# Editing a nanobody against a Magnetobacterium STAS protein

The nanobody covered a mostly helical surface, with a hydrophobic middle and polar edges, on the Magnetobacterium sulfate transporter/antisigma-factor antagonist STAS (possibly just one domain of it). All structures and outcomes came from computational prediction rather than measurement.

Target: MLVNMERNKTMHRLTVDGEMTIVNAVELKKVFVDSLEGCSEVEVDLSRVSEFDSAGFQLLLALKLATQKQNKGFRVTAHSPSTTQALKLYNMKGEF

Starting nanobody: EVQLVESGGGLVQAGGSLRLSCVASGIILSINLIAWYRQPPGNERDWVATIVDGEPLDRDSVKGRFTVSRDNAKNTLYLQMNSLEPEDTATYYCWDFSRKIWGQGTLVTVSS

This is the structural model for those sequences.
């Protein structure tokens, strides 16, 4: 399963296992939108992301924006080599 | 050919306002992730603001003072900068995340 969501009281944890790219963007967006229901914070584990492109990054930014607008917590708990490399390229490591 | 061209920079007194433009050619702003960055003298280029899913997202240090917007008909990204401070002095750039290209930049100088 590309994305697994665990609900722990008011915290929702998303684990992405696979490609975070334009190919999977629709599926990822659905789960990311669903994750905002019934929580005060969202945590995202990217440690198993095998590929990460600008479409995947746009989804991550959109999730961050949605949590801010809803006054919810947001945190990326782990990275993969692909996500680490992309954030270094963007000079945005401090934002995730 | 893909190109990003920034304009609107200049010299302004503290408390003043400027509006920057980033005109894109060869790419469509409404379906591509483009952001504003800035490079203060002697420092790295830092992210400032972008539009995600039609909504602005900006860094905390400029929240409430800067507003990013987009005009899809003109294929132009804007940065409205209000209540400018000397610390905002920098060269301002557009960046395309997917193509990894920068514009040439536009210099903003804020004097006291």
């Amino acid at each position: 399963m590309l994305v697994n969501m665990e609900r722990n009281k008011t915290m929702h944890r998303l684990t992405v296992d696979g490609e975070m790219t334009i190919v999977n963007a629709v599926e990822l967006k659905k789960v990311f939108v669903d994750s905002l229901e019934g929580c005060s914070e969202v945590e995202v584990d990217l440690s198993r992301v095998s590929e990460f492109d600008s479409a995947g990054f746009q989804l991550l930014l959109a999730l961050k924006l949605a949590t801010q607008k809803q006054n919810k917590g947001f945190r990326v708990t782990a990275h993969s080599p692909s996500t680490t490399q992309a954030l270094k390229l963007y000079n945005m490591k401090g934002e995730f | 050919e893909v190109q990003l061209v920034e304009s609107g920079g200049g010299l302004v007194q503290a408390g003043g306002s400027l509006r920057l433009s980033c005109v894109a050619s060869g790419i469509i702003l409404s379906i591509n992730l483009i952001a504003w960055y800035r490079q203060p003298p002697g420092n790295e280029r830092d992210w400032v603001a972008t539009i995600v899913d039609g909504e602005p997202l900006d860094r905390d240090s400029v929240k409430g003072r800067f507003t990013v917007s987009r005009d899809n008909a003109k294929n132009t990204l804007y940065l409205q900068m209000n209540s400018l401070e000397p610390e905002d002095t920098a060269t301002y750039y557009c960046w395309d995340f997917s193509r990894k290209i920068w514009g040439q930049g536009t210099l903003v100088t804020v004097s006291s």

Numbering ran sequentially along each chain, not by an antibody scheme. Each step edited the binder and was judged against the reference, the best design up to that point.

## Step 1: Leu33→Gln + Phe97→Tyr

Leu33→Gln + Phe97→Tyr was likely a large setback. In the reference, CDR1's Leu33 lay against target Phe57, Gln58 and Leu61, and CDR3's Phe97 against target Phe57, Tyr90 and Met92. The variant could not be placed reliably, perhaps because both edits brought polar groups to a greasy patch.

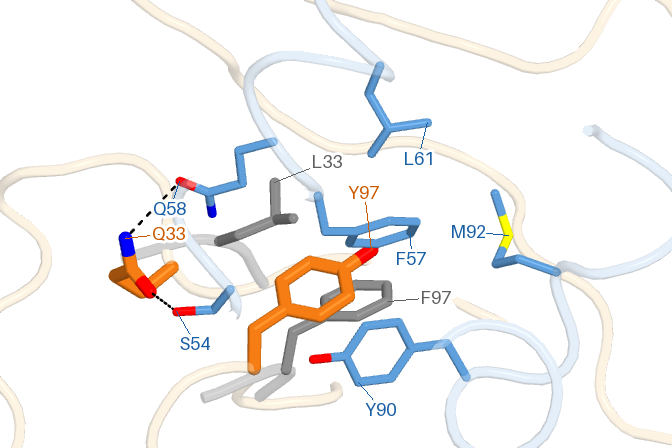
Leu33→Gln + Phe97→Tyr near target Phe57, Leu61 and Tyr90, with old side chains gray, new ones orange and target residues blue. Throughout, dashed lines are the polar contacts of just the one model drawn; some don't hold up in repeat predictions, and the text doesn't count them.

## Step 2: Leu33→Ile + Leu57→Phe

Upon Leu33→Ile + Leu57→Phe, the complex was predicted to form far less readily. CDR2's Leu57 had rested on target Leu61 and Leu65, but no dependable arrangement emerged for the variant. Both edits stayed hydrophobic, which suggested a problem of shape.

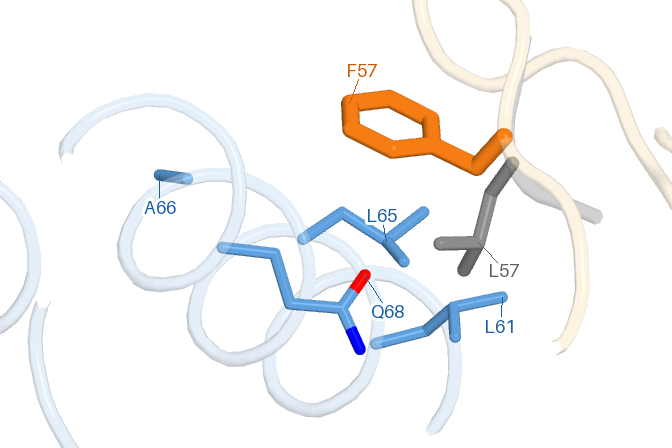
Leu57→Phe near target Leu61, Leu65 and Gln68.

## Step 3: Leu33→Phe + Thr50→Arg

Given Leu33→Phe + Thr50→Arg, the binder was expected to bind far worse. CDR2's Thr50 had only grazed target Leu61, and the variant's position was uncertain. A charge beside that leucine or a bulky ring at binder position 33 could have been responsible.

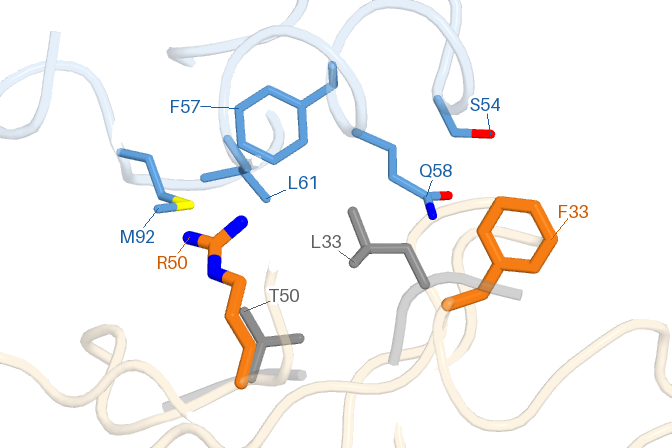
Leu33→Phe + Thr50→Arg laid onto the earlier design's pose, near target Phe57, Leu61 and Met92.

## Step 4: Asp53→Leu + Phe97→Leu

After Asp53→Leu + Phe97→Leu, the modelled hold was far looser than the reference's, with no trustworthy placement. CDR2's Asp53 had merely brushed target Gln58 and Ala62. Phe97 had been more engaged, and leucine may have poorly replaced its ring among the target's aromatics.

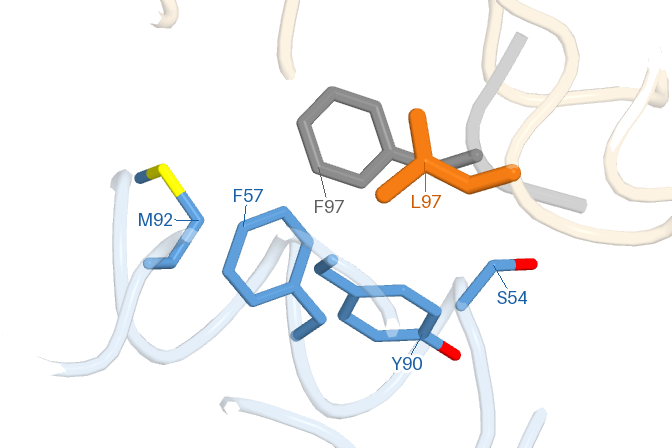
Phe97→Leu near target Phe57, Tyr90 and Met92.

## Step 5: Leu33→Asn + Lys100→Gly

Introducing Leu33→Asn + Lys100→Gly brought a steep decline in predicted binding and left the docking unresolved. Glycine removed the CDR3 side chain that had leaned on target Leu89, while asparagine put an amide where Leu33 had met target Phe57 and Leu61. Either could have cost hydrophobic contact.

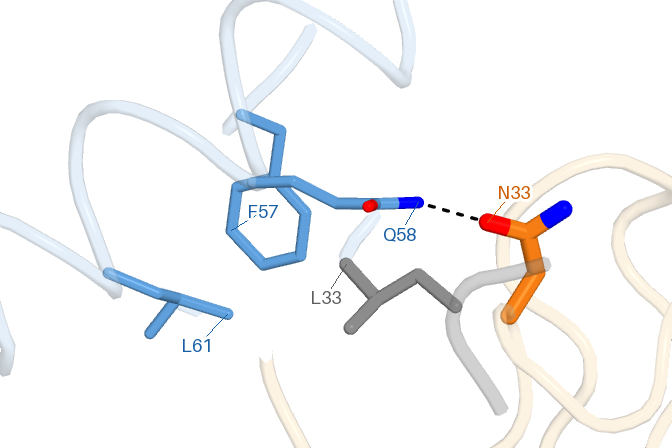
Leu33→Asn near target Phe57, Gln58 and Leu61.

## Step 6: Thr50→Met + Pro56→Leu

For Thr50→Met + Pro56→Leu, computed binding showed a gain over the reference. Met50 reached target Met92, plausibly because its long, flexible, nonpolar side chain spanned a gap that threonine could not. CDR2's Leu56, like the proline, only skimmed target Leu65.

Framework Trp47 gained a hydrogen bond to target Glu95, while binder Leu33 and Leu57 eased off target Leu61. Neither edit was tested alone, and both entered the new reference.

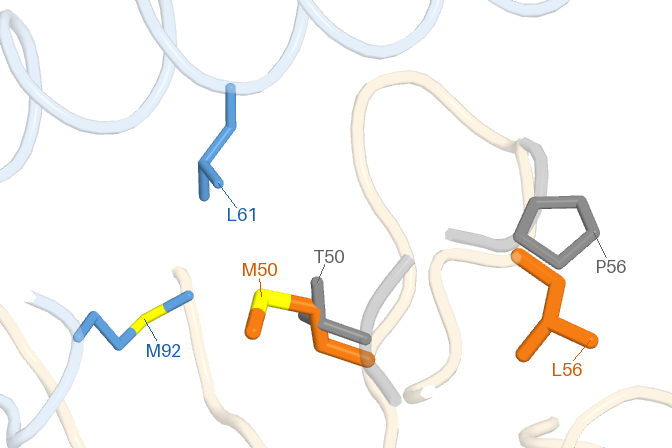
Thr50→Met + Pro56→Leu with target Leu61 and Met92.

## Step 7: Leu57→Phe + Arg59→Gln

Leu57→Phe + Arg59→Gln was likely an improvement. Binder Leu57 had by now only skirted target Leu61, Leu65 and Gln68, whereas the broader ring settled against target Leu61, Lys64, Leu65 and Met92. CDR2's Gln59, like the arginine, hardly met target Glu95.

Binder Val52 gained contact with target Leu65 as binder Glu55 lost it. Binder Leu33 left target Gln58, and Trp47's hydrogen bond disappeared. Both edits were carried forward. The same phenylalanine had featured in step 2, so that loss probably reflected Leu33→Ile or the earlier CDR2 context.

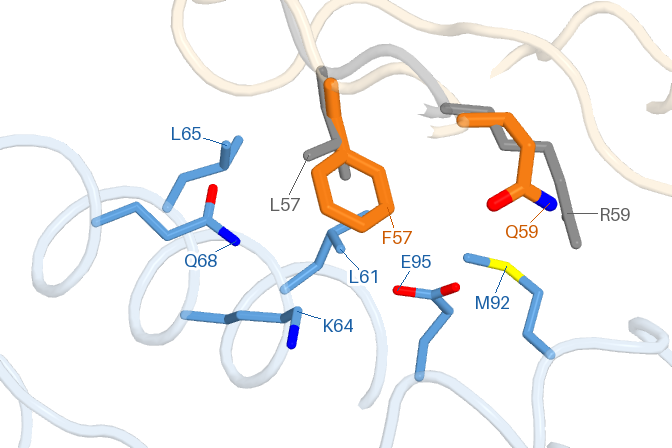
Leu57→Phe + Arg59→Gln with target Leu61, Lys64, Leu65, Met92 and Glu95.

## Step 8: Val52→Gly + Phe97→Ser

Upon Val52→Gly + Phe97→Ser, the modelled complex formed far less readily, with no credible geometry. CDR2's Val52 had covered target Leu61, Ala62 and Leu65. Shrinking it together with Phe97 presumably stripped nonpolar surface from both ends of the patch.

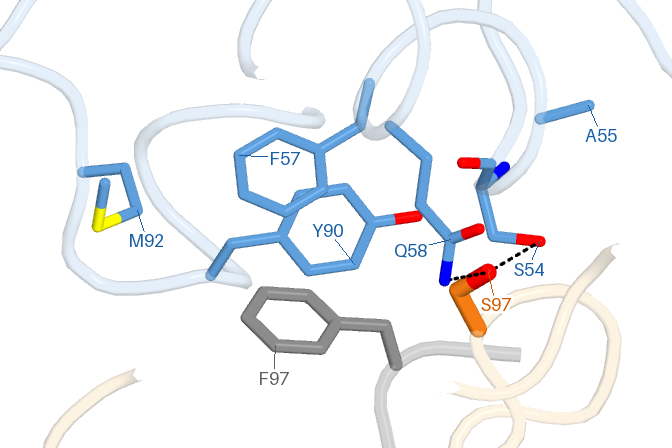
Phe97→Ser near target Phe57, Tyr90 and Met92.

## Step 9: Met50→Leu + Phe97→Gly

Given Met50→Leu + Phe97→Gly, the binder would likely have bound far worse, and its orientation was undetermined. Met50 had bridged target Leu61 and Met92. Leucine offered less reach and glycine no ring, so both may have uncovered target Met92.

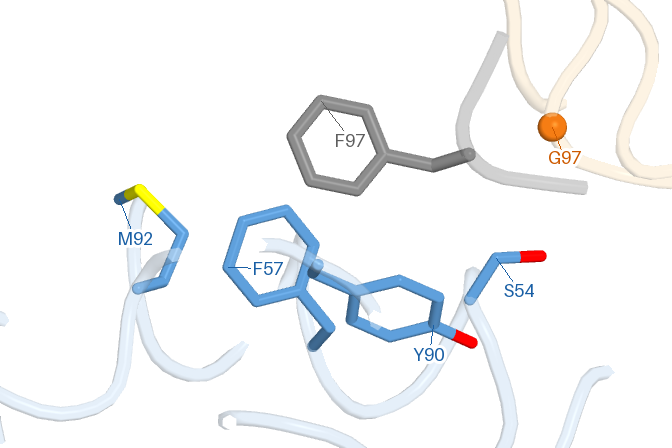
Phe97→Gly near target Phe57, Tyr90 and Met92.

## Step 10: Val52→Met + Glu55→Trp

After Val52→Met + Glu55→Trp, the predicted grip was looser than the reference's. Met52 kept target Leu61 and Ala62 but traded Leu65 for Gln58. In CDR2, Trp55 lay along target Lys69, where glutamate had formed a salt bridge. Losing that charge pairing may have outweighed new contacts, including a hydrogen bond from binder Asp46 to target Asn91.

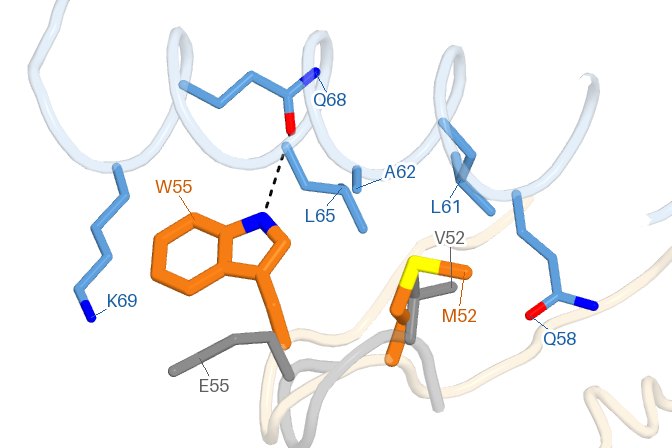
Val52→Met + Glu55→Trp with target Gln58, Leu61, Ala62, Leu65 and Lys69.

## Step 11: Asp53→Ser + Phe97→Trp

Introducing Asp53→Ser + Phe97→Trp sharply lowered predicted binding, and no convincing complex resulted. Asp53 had been peripheral, while tryptophan may have been oversized for the space among target Phe57, Tyr90 and Met92. Smaller and more polar replacements had also accompanied losses, hinting at a close fit for phenylalanine.

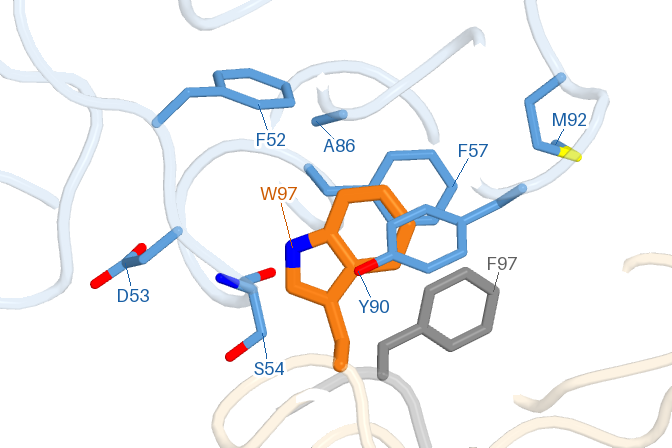
Phe97→Trp near target Phe52, Phe57, Tyr90 and Met92.

## Step 12: Met50→Tyr + Leu56→Trp

For Met50→Tyr + Leu56→Trp, computed binding fell far below the reference, without a reliable binding mode. A rigid tyrosine may not have fitted where methionine lay between target Leu61 and Met92. Tryptophan, replacing a leucine that scarcely reached target Leu65, could also have disturbed the loop.

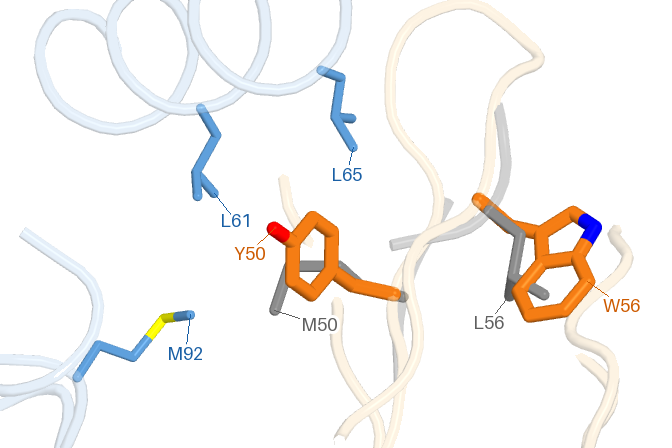
Met50→Tyr + Leu56→Trp near target Leu61, Leu65 and Met92.

## Step 13: Val52→Thr + Lys100→Arg

Val52→Thr + Lys100→Arg was likely a wash, and the reference stayed. Thr52 kept target Leu61 but released Ala62 and Leu65, while Arg100 leaned on target Leu89 as lysine had. Binder Phe97 lost target Met92. Possibly in compensation, binder Glu55 lay closer along target Leu65 and Lys69, and binder Asp46 hydrogen-bonded to target Asn91.

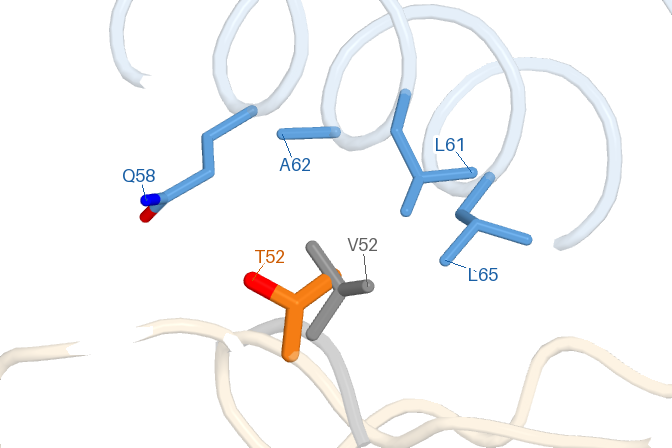
Val52→Thr near target Gln58, Leu61, Ala62 and Leu65.

## Step 14: Val52→Thr + Trp95→Val

Upon Val52→Thr + Trp95→Val, the complex was expected to form far less readily. Thr52 retained target Leu61 and hydrogen-bonded to target Gln58. CDR3's Trp95 had lightly touched target Tyr90, and valine made no lasting contact. Threonine had been tolerated in step 13, so suspicion fell on Trp95→Val, although the contacts did not explain so large a loss.

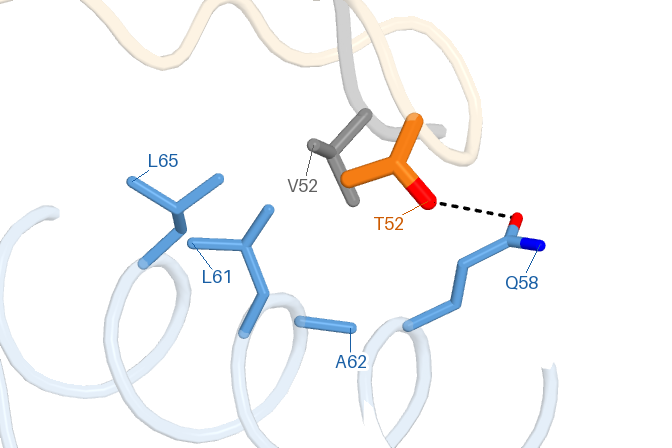
Val52→Thr with target Gln58, Leu61, Ala62 and Leu65.

## Step 15: Leu56→Gly + Lys100→Ser

Given Leu56→Gly + Lys100→Ser, the binder was predicted to bind worse. Gly56 lost the faint touch on target Leu65, Ser100 scarcely reached target Leu89, and binder Phe57 slipped off target Met92. Serine probably lacked the long aliphatic stem shared by lysine and arginine, while glycine may have loosened CDR2.

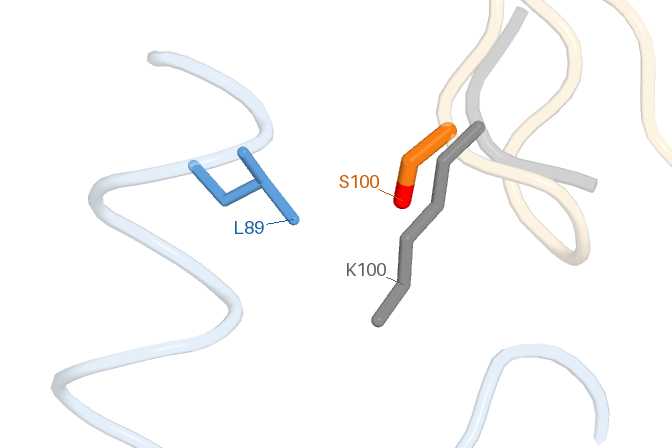
Lys100→Ser beside target Leu89.

## Step 16: Phe57→Leu + Ser98→Asn

After Phe57→Leu + Ser98→Asn, the modelled hold was looser than the reference's. Binder Leu57 gave up the ring's close contacts and only brushed target Leu61, Leu65 and Gln68, although Trp47 regained its hydrogen bond to target Glu95. CDR3's Asn98, like serine, stayed marginal beside target Ser54. This supported, without proving, the ring's role in step 7.

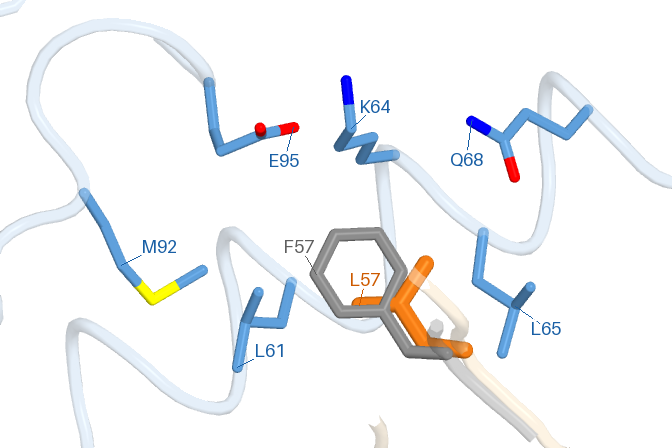
Phe57→Leu near target Leu61, Lys64, Leu65 and Met92.

## Step 17: Gln59→Tyr + Trp95→Leu

Introducing Gln59→Tyr + Trp95→Leu caused a large drop in predicted binding. Tyr59 stayed at the fringe of target Glu95, and Leu95 lost the light touch on target Tyr90. Binder Phe57 and Phe97 both left target Met92. Together with step 14, this suggested that Trp95 braced the binding surface.

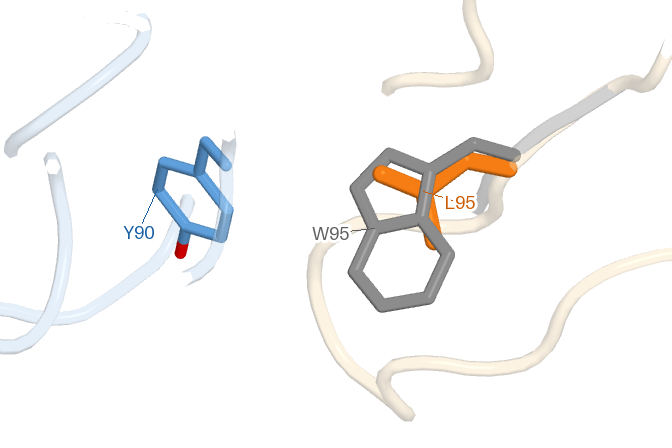
Trp95→Leu near target Tyr90.

## The final design

The step 7 design was best overall, carrying Thr50→Met + Pro56→Leu + Leu57→Phe + Arg59→Gln. Its interface was modelled with confidence, and its predicted binding was far better than the start's.

Final nanobody: EVQLVESGGGLVQAGGSLRLSCVASGIILSINLIAWYRQPPGNERDWVAMIVDGELFDQDSVKGRFTVSRDNAKNTLYLQMNSLEPEDTATYYCWDFSRKIWGQGTLVTVSS

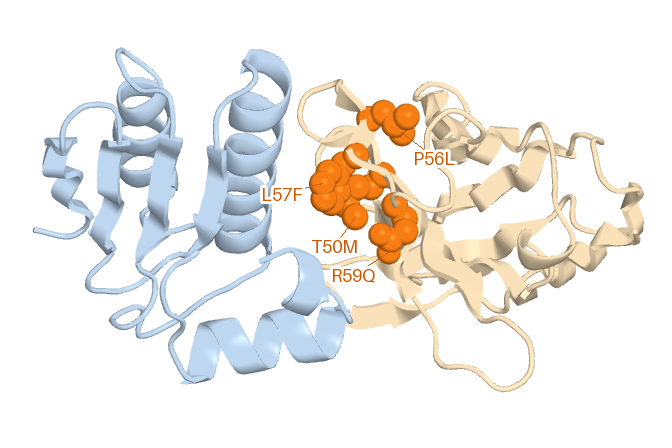
The whole final complex, with the target pale blue, the binder pale orange and side chains differing from the start as orange spheres.

## What this target wanted

The predictions favored well-fitted nonpolar cover over target Phe57, Leu61, Leu65, Tyr90 and Met92. The binder supplied it with Leu33, flexible Met50, compact Val52 and phenylalanines at 57 and 97, apparently supported by Trp95. At the edges, they favored an acid at binder position 55 facing target Lys69 and a long lysine or arginine at 100 over target Leu89. In the framework, Tyr37 hydrogen-bonded to target Tyr90's backbone, Arg45 made a backbone hydrogen bond with target Asn91, and Trp47 covered target Met92 and Glu95.

The predictions argued against replacing binder Leu33, Trp95 or Phe97, even with other hydrophobic residues. They also disfavored arginine, tyrosine or leucine at 50 and short residues at 100. Because every edit came paired with another, these preferences remained inferences.